# A nanobody against the helix and strand edge of an acetyltransferase

The surface this nanobody covers on its target, an acetyltransferase, centres on a helix rich in small and hydrophobic side chains. The start of a second helix lies on one side, and a strand edge with acidic loops on the other.

Target sequence: MNIRLANKNDAAVLVAIYAPYVEKTAITFEYDVPSMEEFSGRIEKTLERYPYLVAEEEGVILGYAYASTYYGREAYNWAVELSVYVADENRGRGIGKQLYDKLEEILEQQGFVHFLACIALPNDASISFHKKRGYQQVAHFPKIGYKFGCWYDTVWLQKSLDKPARPIKLFKDMNVESEW

Starting nanobody: QVQLVESGGGLVQAGGSLRLSCAASGNINGTNLKGWYRQTPGSQRELVATILTVGRREAGNTNYVDSVKGRFTISGDNAKNTVYLQMSSLKPEDTAVYYCNLLIPGDEGVDIYHYWGQGTQVTVSS

The two are predicted to dock like this:
């Protein structure tokens, strides 16, 4: 299994992975499955500032993870939101773990200090996954999202590094050779 | 459990055409991605073309690798659970084993299931 950067040509596979979350769950608050072209644009835009990673085996994508802006004001520049979409059908393969290990490594090298996950309830699997990685719940927003005729809570889980604020390096400006 | 059976490969002259077919056993409901990959010895599989079903909207959800765009057309027949790859203007570099693939996300998208055919050889002679 290999972890690599996503590119625009991955969009069809990634949309296929994402679509059931949109159509059947409140795990994402998005209402409509994005087009392949829109999703491709999201990948390219993310890669300007943040890593967007796929896990693959012999050319076949098994899952993906990426980071995004937590909030736009400069005081939040050291916080970043992480997302993962992967099914570990073998349970012992650790696809989500390998994606997040690499994602967190890159984000630390960029200078980020606070890693955040926003999880719509109920989602015990995602909460357990993040807690095992050292994330802790720091916020609960009751009934903040509306989908399928229902209100949903979100929780925020946070992992903070014991590091000072340092200048943030945009992902596009990183050396993508052996250091990541 | 899904099984995929490819057909339509063979030997063809450069500039010629072939049509690959892939029939899926079982009932495939919901979101799925049908596709064709190809592989030469010593290389990883390369995605060639995909067609995405979301609800009932198959048309307009096709994708192609740049090297085949304009020459290959993927299409589907949901009533027969079959996907086709029409290959035209074939070149020697299109020579490969072609694999049918079906990606089915599990319930709520928690699991990702890839199903593969056994492959069909396409050989393009110069």

Numbering is sequential along each chain and follows no antibody scheme. All structures and binding changes here are computed, and none is measured.

## The central helix and CDR3

Q: In the starting design, CDR1 residue L33 rests against target A12, V13 and A16. What does L33I do?

A: The design is predicted to bind much more weakly, and its placement is uncertain. Isoleucine is as large and hydrophobic as leucine, so its branching next to the backbone probably fits this helix poorly.

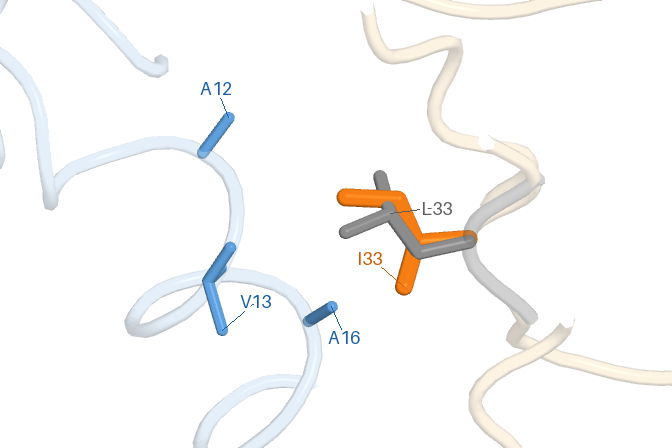
L33I beside target A12, V13 and A16, with the old side chain gray, the new one orange and target residues blue. In every panel, a dashed line is a polar contact in that particular model; a bond that most other predictions lack is treated as absent in the text.

Q: CDR3 residue E108 lies against target T25. How does E108L fare?

A: Computed binding goes down, and no reliable pose emerges. This spot beyond the helix may be exposed to water and better suited to a polar residue.

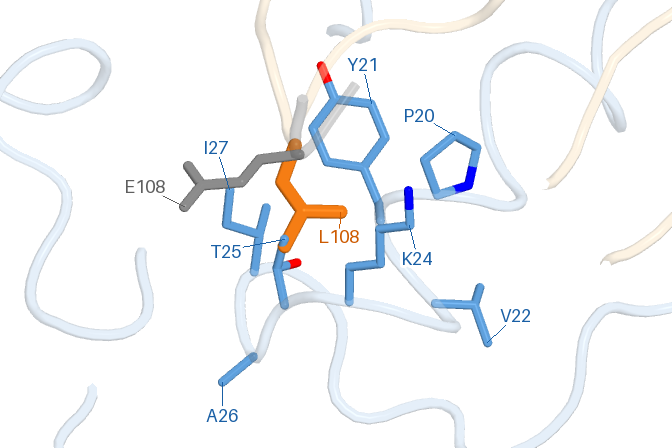
E108L, overlaid on the earlier pose, near target K24, T25 and A26.

Q: CDR3 residue D111 only grazes target A87 and E89. What follows from D111S?

A: The modelled interaction gets much stronger, making this the running best. The pose shifts, leaving S111 lightly touching target P20 and D88. Binder N63 now meets target M36, and binder L103 meets target A16. The backbone of binder G106 gains a hydrogen bond to target K24, while that of G109 loses one to target Y21. Removing a negative charge near the target's acidic D88 and E89 plausibly lets the loop settle.

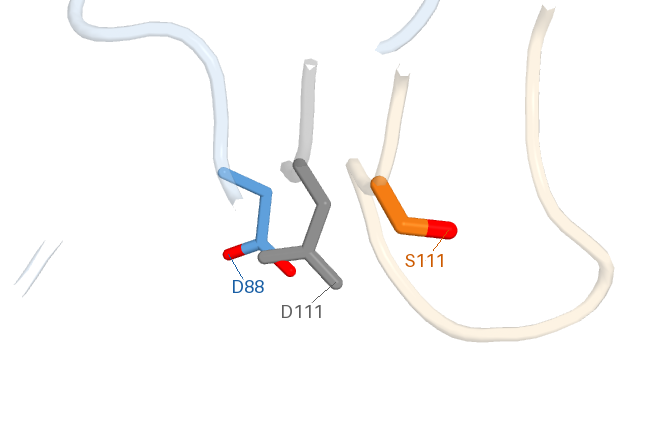
D111S near target D88, with the old binder overlaid on the new pose.

## From the helix face to the strand edge

Q: Binder L33 covers target A12, V13 and A16, and CDR2 residue T50 brushes that same A12. What happens with L33F and T50L?

A: Computed binding falls far below the running best, with no dependable pose. Both substitutions add bulk near target A12, so either could cause crowding.

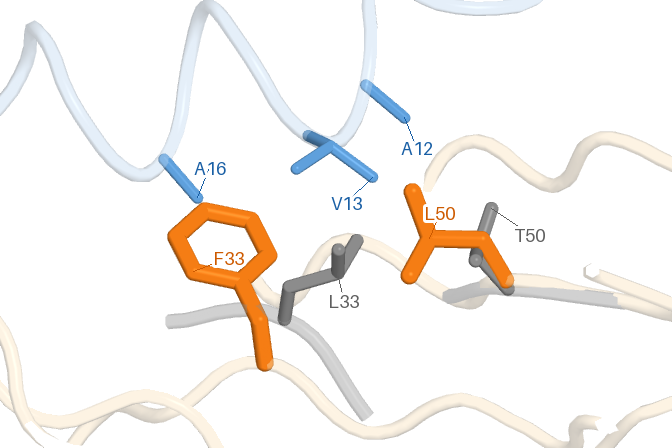
L33F and T50L, overlaid on the earlier pose, with target A12, V13 and A16.

Q: What about L33W alone, replacing the leucine over target A12, V13 and A16?

A: This design is predicted to bind far more weakly and cannot be placed with confidence. Taken with isoleucine and phenylalanine, tryptophan suggests that the site needs leucine's shape as well as its hydrophobicity.

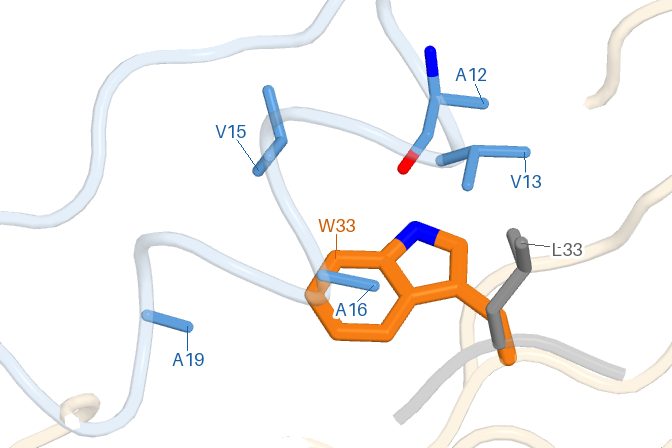
L33W, overlaid on the earlier pose, with target A12, V13, V15, A16 and A19.

Q: Binder T50 skims target A12, and CDR3 residue H114 sits on target V60. What do T50I and H114W do?

A: The modelled interaction gets much weaker. I50 packs against target A12, while W114 contacts target V13 and V60 and hydrogen-bonds to the I61 backbone. Binder L52 and I112 also gain contacts, but framework Q44 and R45 lose their hold on target E58. That loss may outweigh the gains, though neither substitution can be singled out.

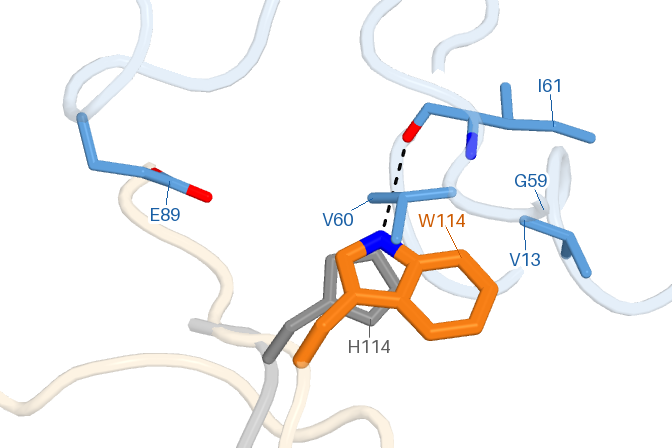
H114W with target V13, G59, V60, I61 and E89.

## CDR3 along the target's loops and strand

Q: The backbone of binder G106 hydrogen-bonds to target K24, and binder I112 nestles among target A16, I17, P20 and A87. How does G106D with I112Y fare?

A: Computed binding drops sharply, leaving the pose uncertain. Tyrosine may be too large for this hydrophobic recess, or the loop may need glycine's flexibility.

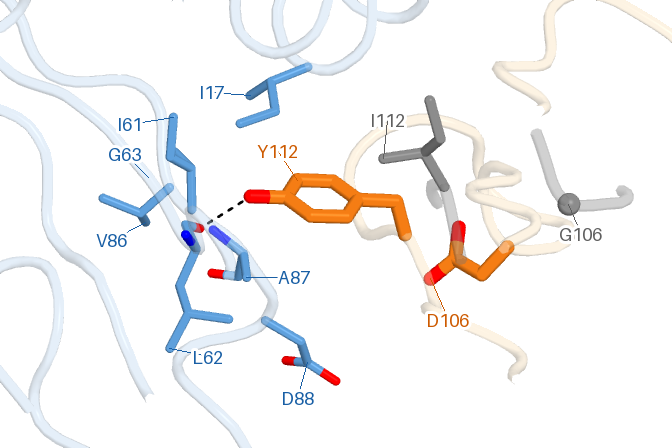
I112Y and G106D, with target I17, V86, A87 and D88 among the residues shown.

Q: CDR3 residue V110 touches target P20, Y21 and T25. What does V110P do?

A: The design is predicted to bind more tightly and becomes the running best, carrying D111S and V110P. P110 lies against target Y21 and T25, so added contacts do not explain the gain. Proline restricts the backbone and may hold the loop in its bound shape.

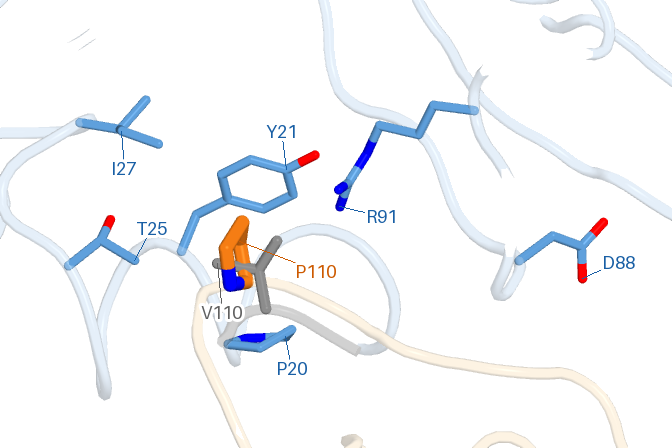
V110P with target P20, Y21, T25, I27, D88 and R91.

Q: Binder G106 bonds through its backbone to target K24, while binder H114 contacts target V60 and hydrogen-bonds to the I61 backbone. What comes of G106D with H114Y?

A: Computed binding is about the same, so the running best stands. Both hydrogen bonds survive. Y114 spreads over target V60, I61, L62, A87 and D88, and its backbone bonds to D88. Binder P105 and Y113 also engage target P20 and N90, respectively. More contacts need not mean stronger predicted binding.

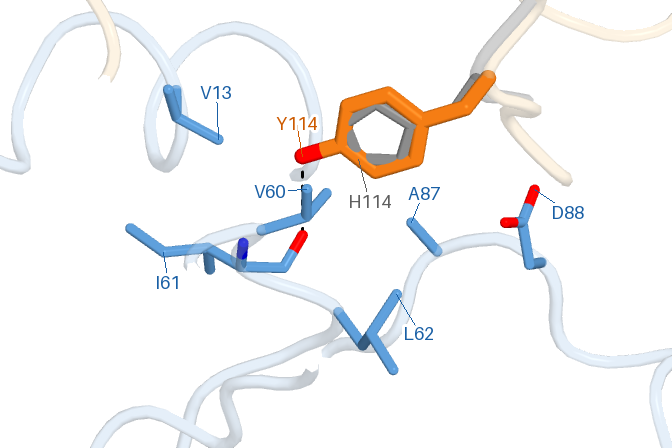
H114Y in the paired design, with target V60, I61, L62, A87 and D88.

Q: What does H114Y do alone, replacing the histidine at target V60 and I61?

A: The modelled interaction is essentially unchanged, and the substitution is not kept. Y114 contacts both residues and retains the bond to the target's I61 backbone. Since adding G106D makes little difference here, I112Y looks the likelier cause of the drop when those two are paired.

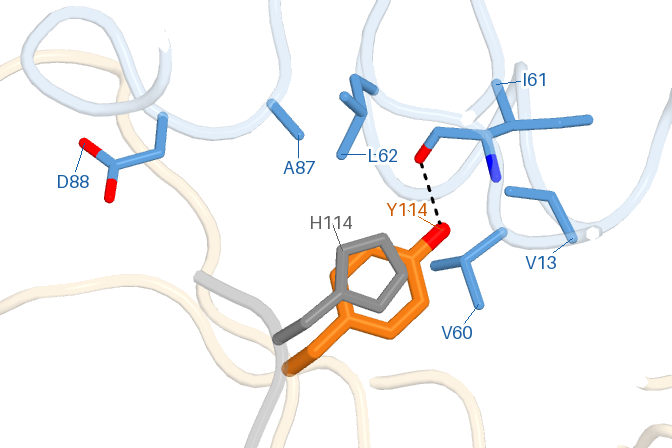
H114Y alone, with target V60, I61, L62, A87 and D88.

## Around the end of the helix

Q: CDR1 residue T31 rests on target A19 and hydrogen-bonds to target E23 through both side chain and backbone. Binder P105 just reaches target P20 and K24. How do T31N and P105Y fare?

A: Predicted binding is much weaker, with no settled pose. Asparagine may miss threonine's bonding geometry, or tyrosine may crowd the helix end.

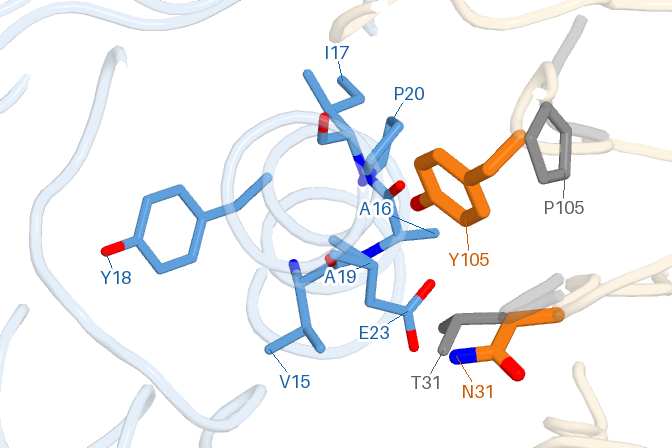
T31N and P105Y, overlaid on the earlier pose, near target A19, P20 and E23.

Q: Binder L103 touches target A16, and binder P110 touches target Y21 and T25. What follows from L103W with P110L?

A: Computed binding goes down steeply, and the model finds no convincing placement. Tryptophan could overfill the space above the helix, and leucine gives up proline's rigidity. Their effects cannot be separated.

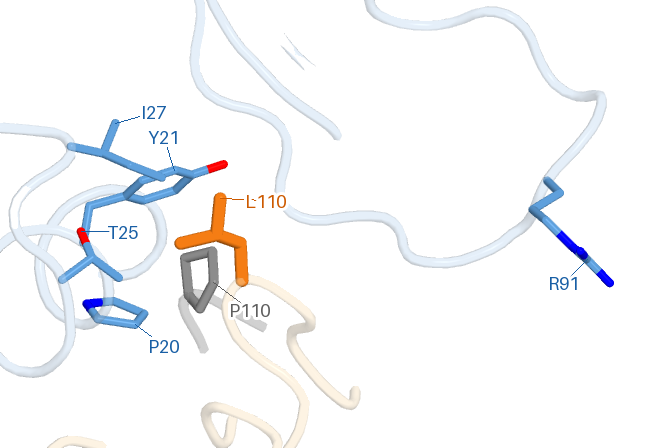
P110L with target P20, Y21, T25, I27 and R91.

Q: CDR3 residue G109 makes only glancing contact with target P20, K24 and T25. What does G109I do?

A: The modelled interaction becomes far weaker. I109 and binder P105 gain packing on target P20, and I109 on K24 too. However, binder G106 loses its bond to target K24, binder P110 leaves target T25, and binder R45 loses its backbone bond to target E58. A branched residue probably distorts a turn that suits glycine.

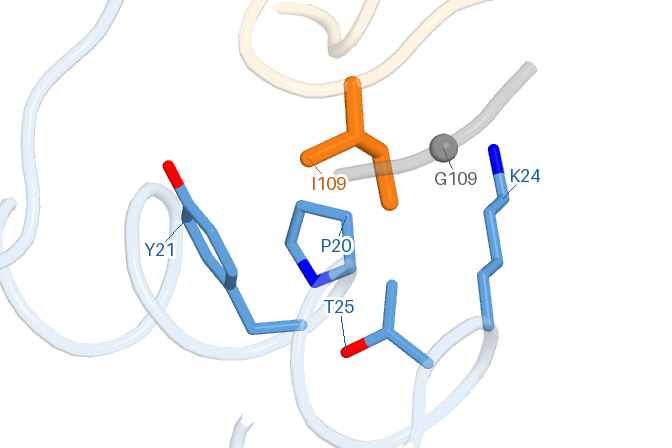
G109I with target P20, Y21, K24 and T25.

Q: CDR1 residue K34 has no steady contact with the target. What happens with K34E?

A: The design is predicted to bind much more weakly, and its pose is unresolved. Contacts do not explain this. Reversing the charge might disturb the nanobody's own loops or repel the acidic target.

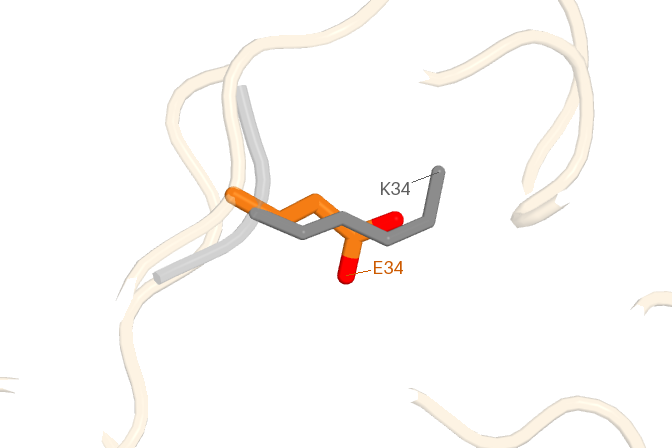
K34E, overlaid on the earlier pose, with no target residue close enough to draw.

Q: Binder T31 contacts target A19 and hydrogen-bonds to target E23. How does T31I fare?

A: Computed binding goes far down, without a trustworthy pose. Isoleucine keeps threonine's branching but is larger and lacks its hydroxyl, suggesting that a compact hydrogen-bond donor matters here.

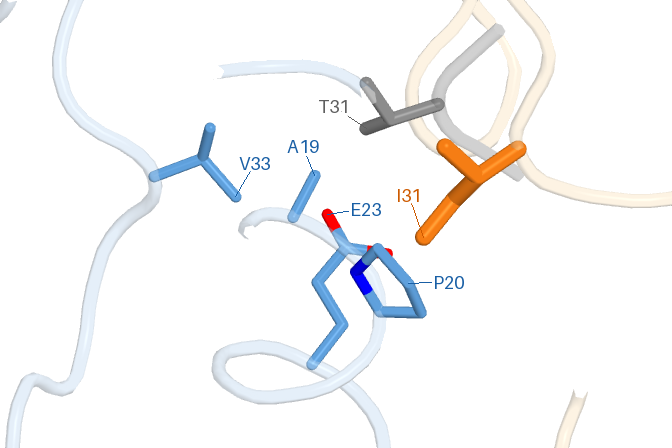
T31I with target A19, P20, E23 and V33.

## Between helix and strand

Q: Binder T31 engages target A19 and E23. Binder I112 contacts target I17, P20 and A87 and bonds backbone to backbone with target D88. What do T31H and I112V do?

A: The modelled interaction weakens greatly, and the binder's position is unclear. The other designs that replace T31 point toward histidine as the cause, but this pair does not isolate it.

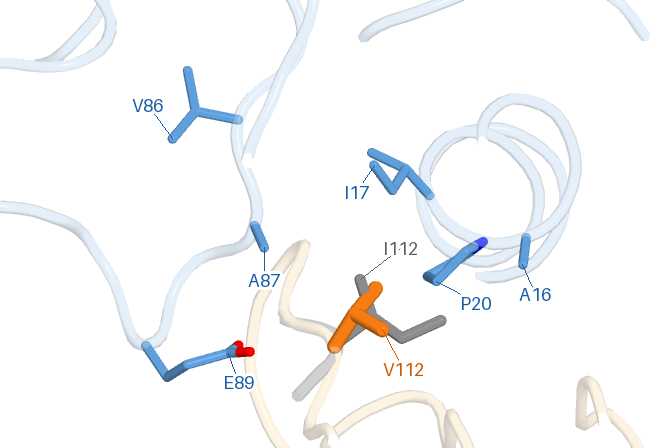
I112V with target A16, I17, P20, V86, A87 and E89.

Q: Binder P105 grazes target P20 and K24, while binder I112 engages target I17, P20, A87 and D88. What about P105N with I112V?

A: This design is predicted to bind more tightly, and both substitutions join the running best. N105 packs against target P20 and K24 and hydrogen-bonds to the lysine, while V112 preserves isoleucine's contacts. The new bond is a plausible reason, although neither substitution is tested alone. Valine's acceptance here adds to the suspicion of T31H.

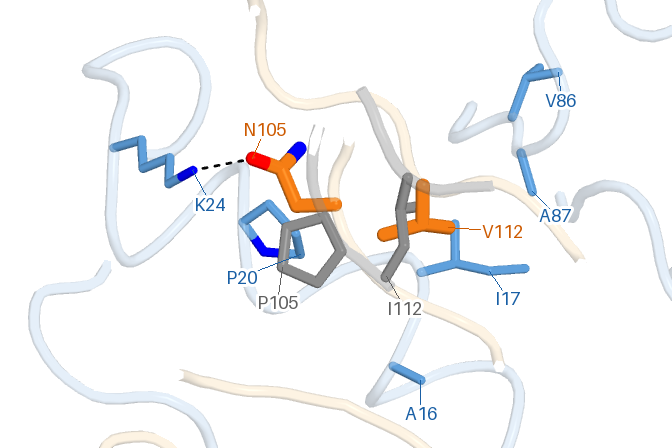
I112V and P105N with target A16, I17, P20, K24, V86 and A87.

Q: Binder H114 touches target V60, hydrogen-bonds to the I61 backbone and now also bonds through its own backbone to target D88. What does H114Y do in this setting?

A: Computed binding goes down, so histidine stays. Y114 contacts target V60 and I61 and keeps the I61 bond, but lacks the one to D88. Histidine has no such bond to lose in the earlier comparison, which may explain why the same substitution is neutral there.

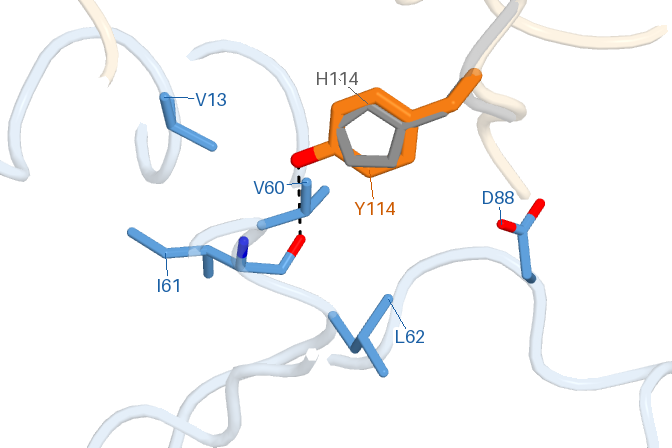
H114Y with target V13, V60, I61, L62 and D88.

## What this target wants

The best design overall carries P105N, V110P, D111S and I112V. It is predicted to bind much more tightly than the start, with a confidently modelled interface.

Final nanobody: QVQLVESGGGLVQAGGSLRLSCAASGNINGTNLKGWYRQTPGSQRELVATILTVGRREAGNTNYVDSVKGRFTISGDNAKNTVYLQMSSLKPEDTAVYYCNLLINGDEGPSVYHYWGQGTQVTVSS

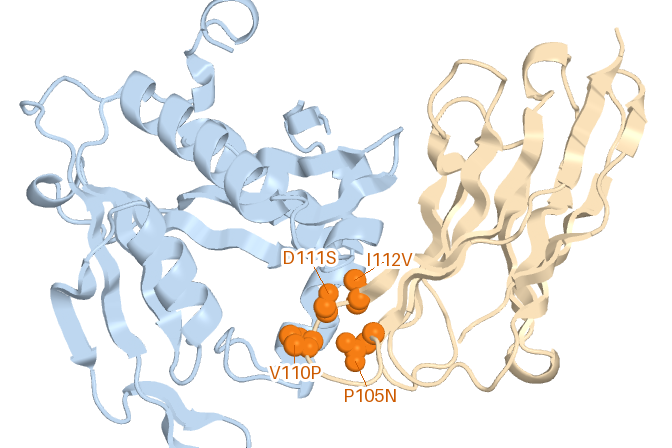
The final complex, with the target pale blue, the binder pale orange and side chains that differ from the start as orange spheres.

On the central helix, the predictions favor leucine at binder position 33 over target A12, V13 and A16, and threonine at 31 to bond with target E23. Binder L52 and L103 extend the hydrophobic cover. At the strand edge, binder H114 and W116 rest on target V60, while framework Q44 and R45 hold target E58.

In CDR3, they favor glycine at 109, proline at 110 and a small, uncharged serine at 111, with glutamate preferred to leucine at 108. A hydrogen-bonding asparagine at 105 does well together with a compact aliphatic residue at 112.

The predictions argue against negative charge at binder positions 34 and 111, and against replacing T31 or L33. Aromatic residues at 103, 105 and 112 and larger residues at 50 also look unpromising, though each appears only in paired substitutions. Across this surface, the models favor close fit and intact backbone hydrogen bonds over added bulk.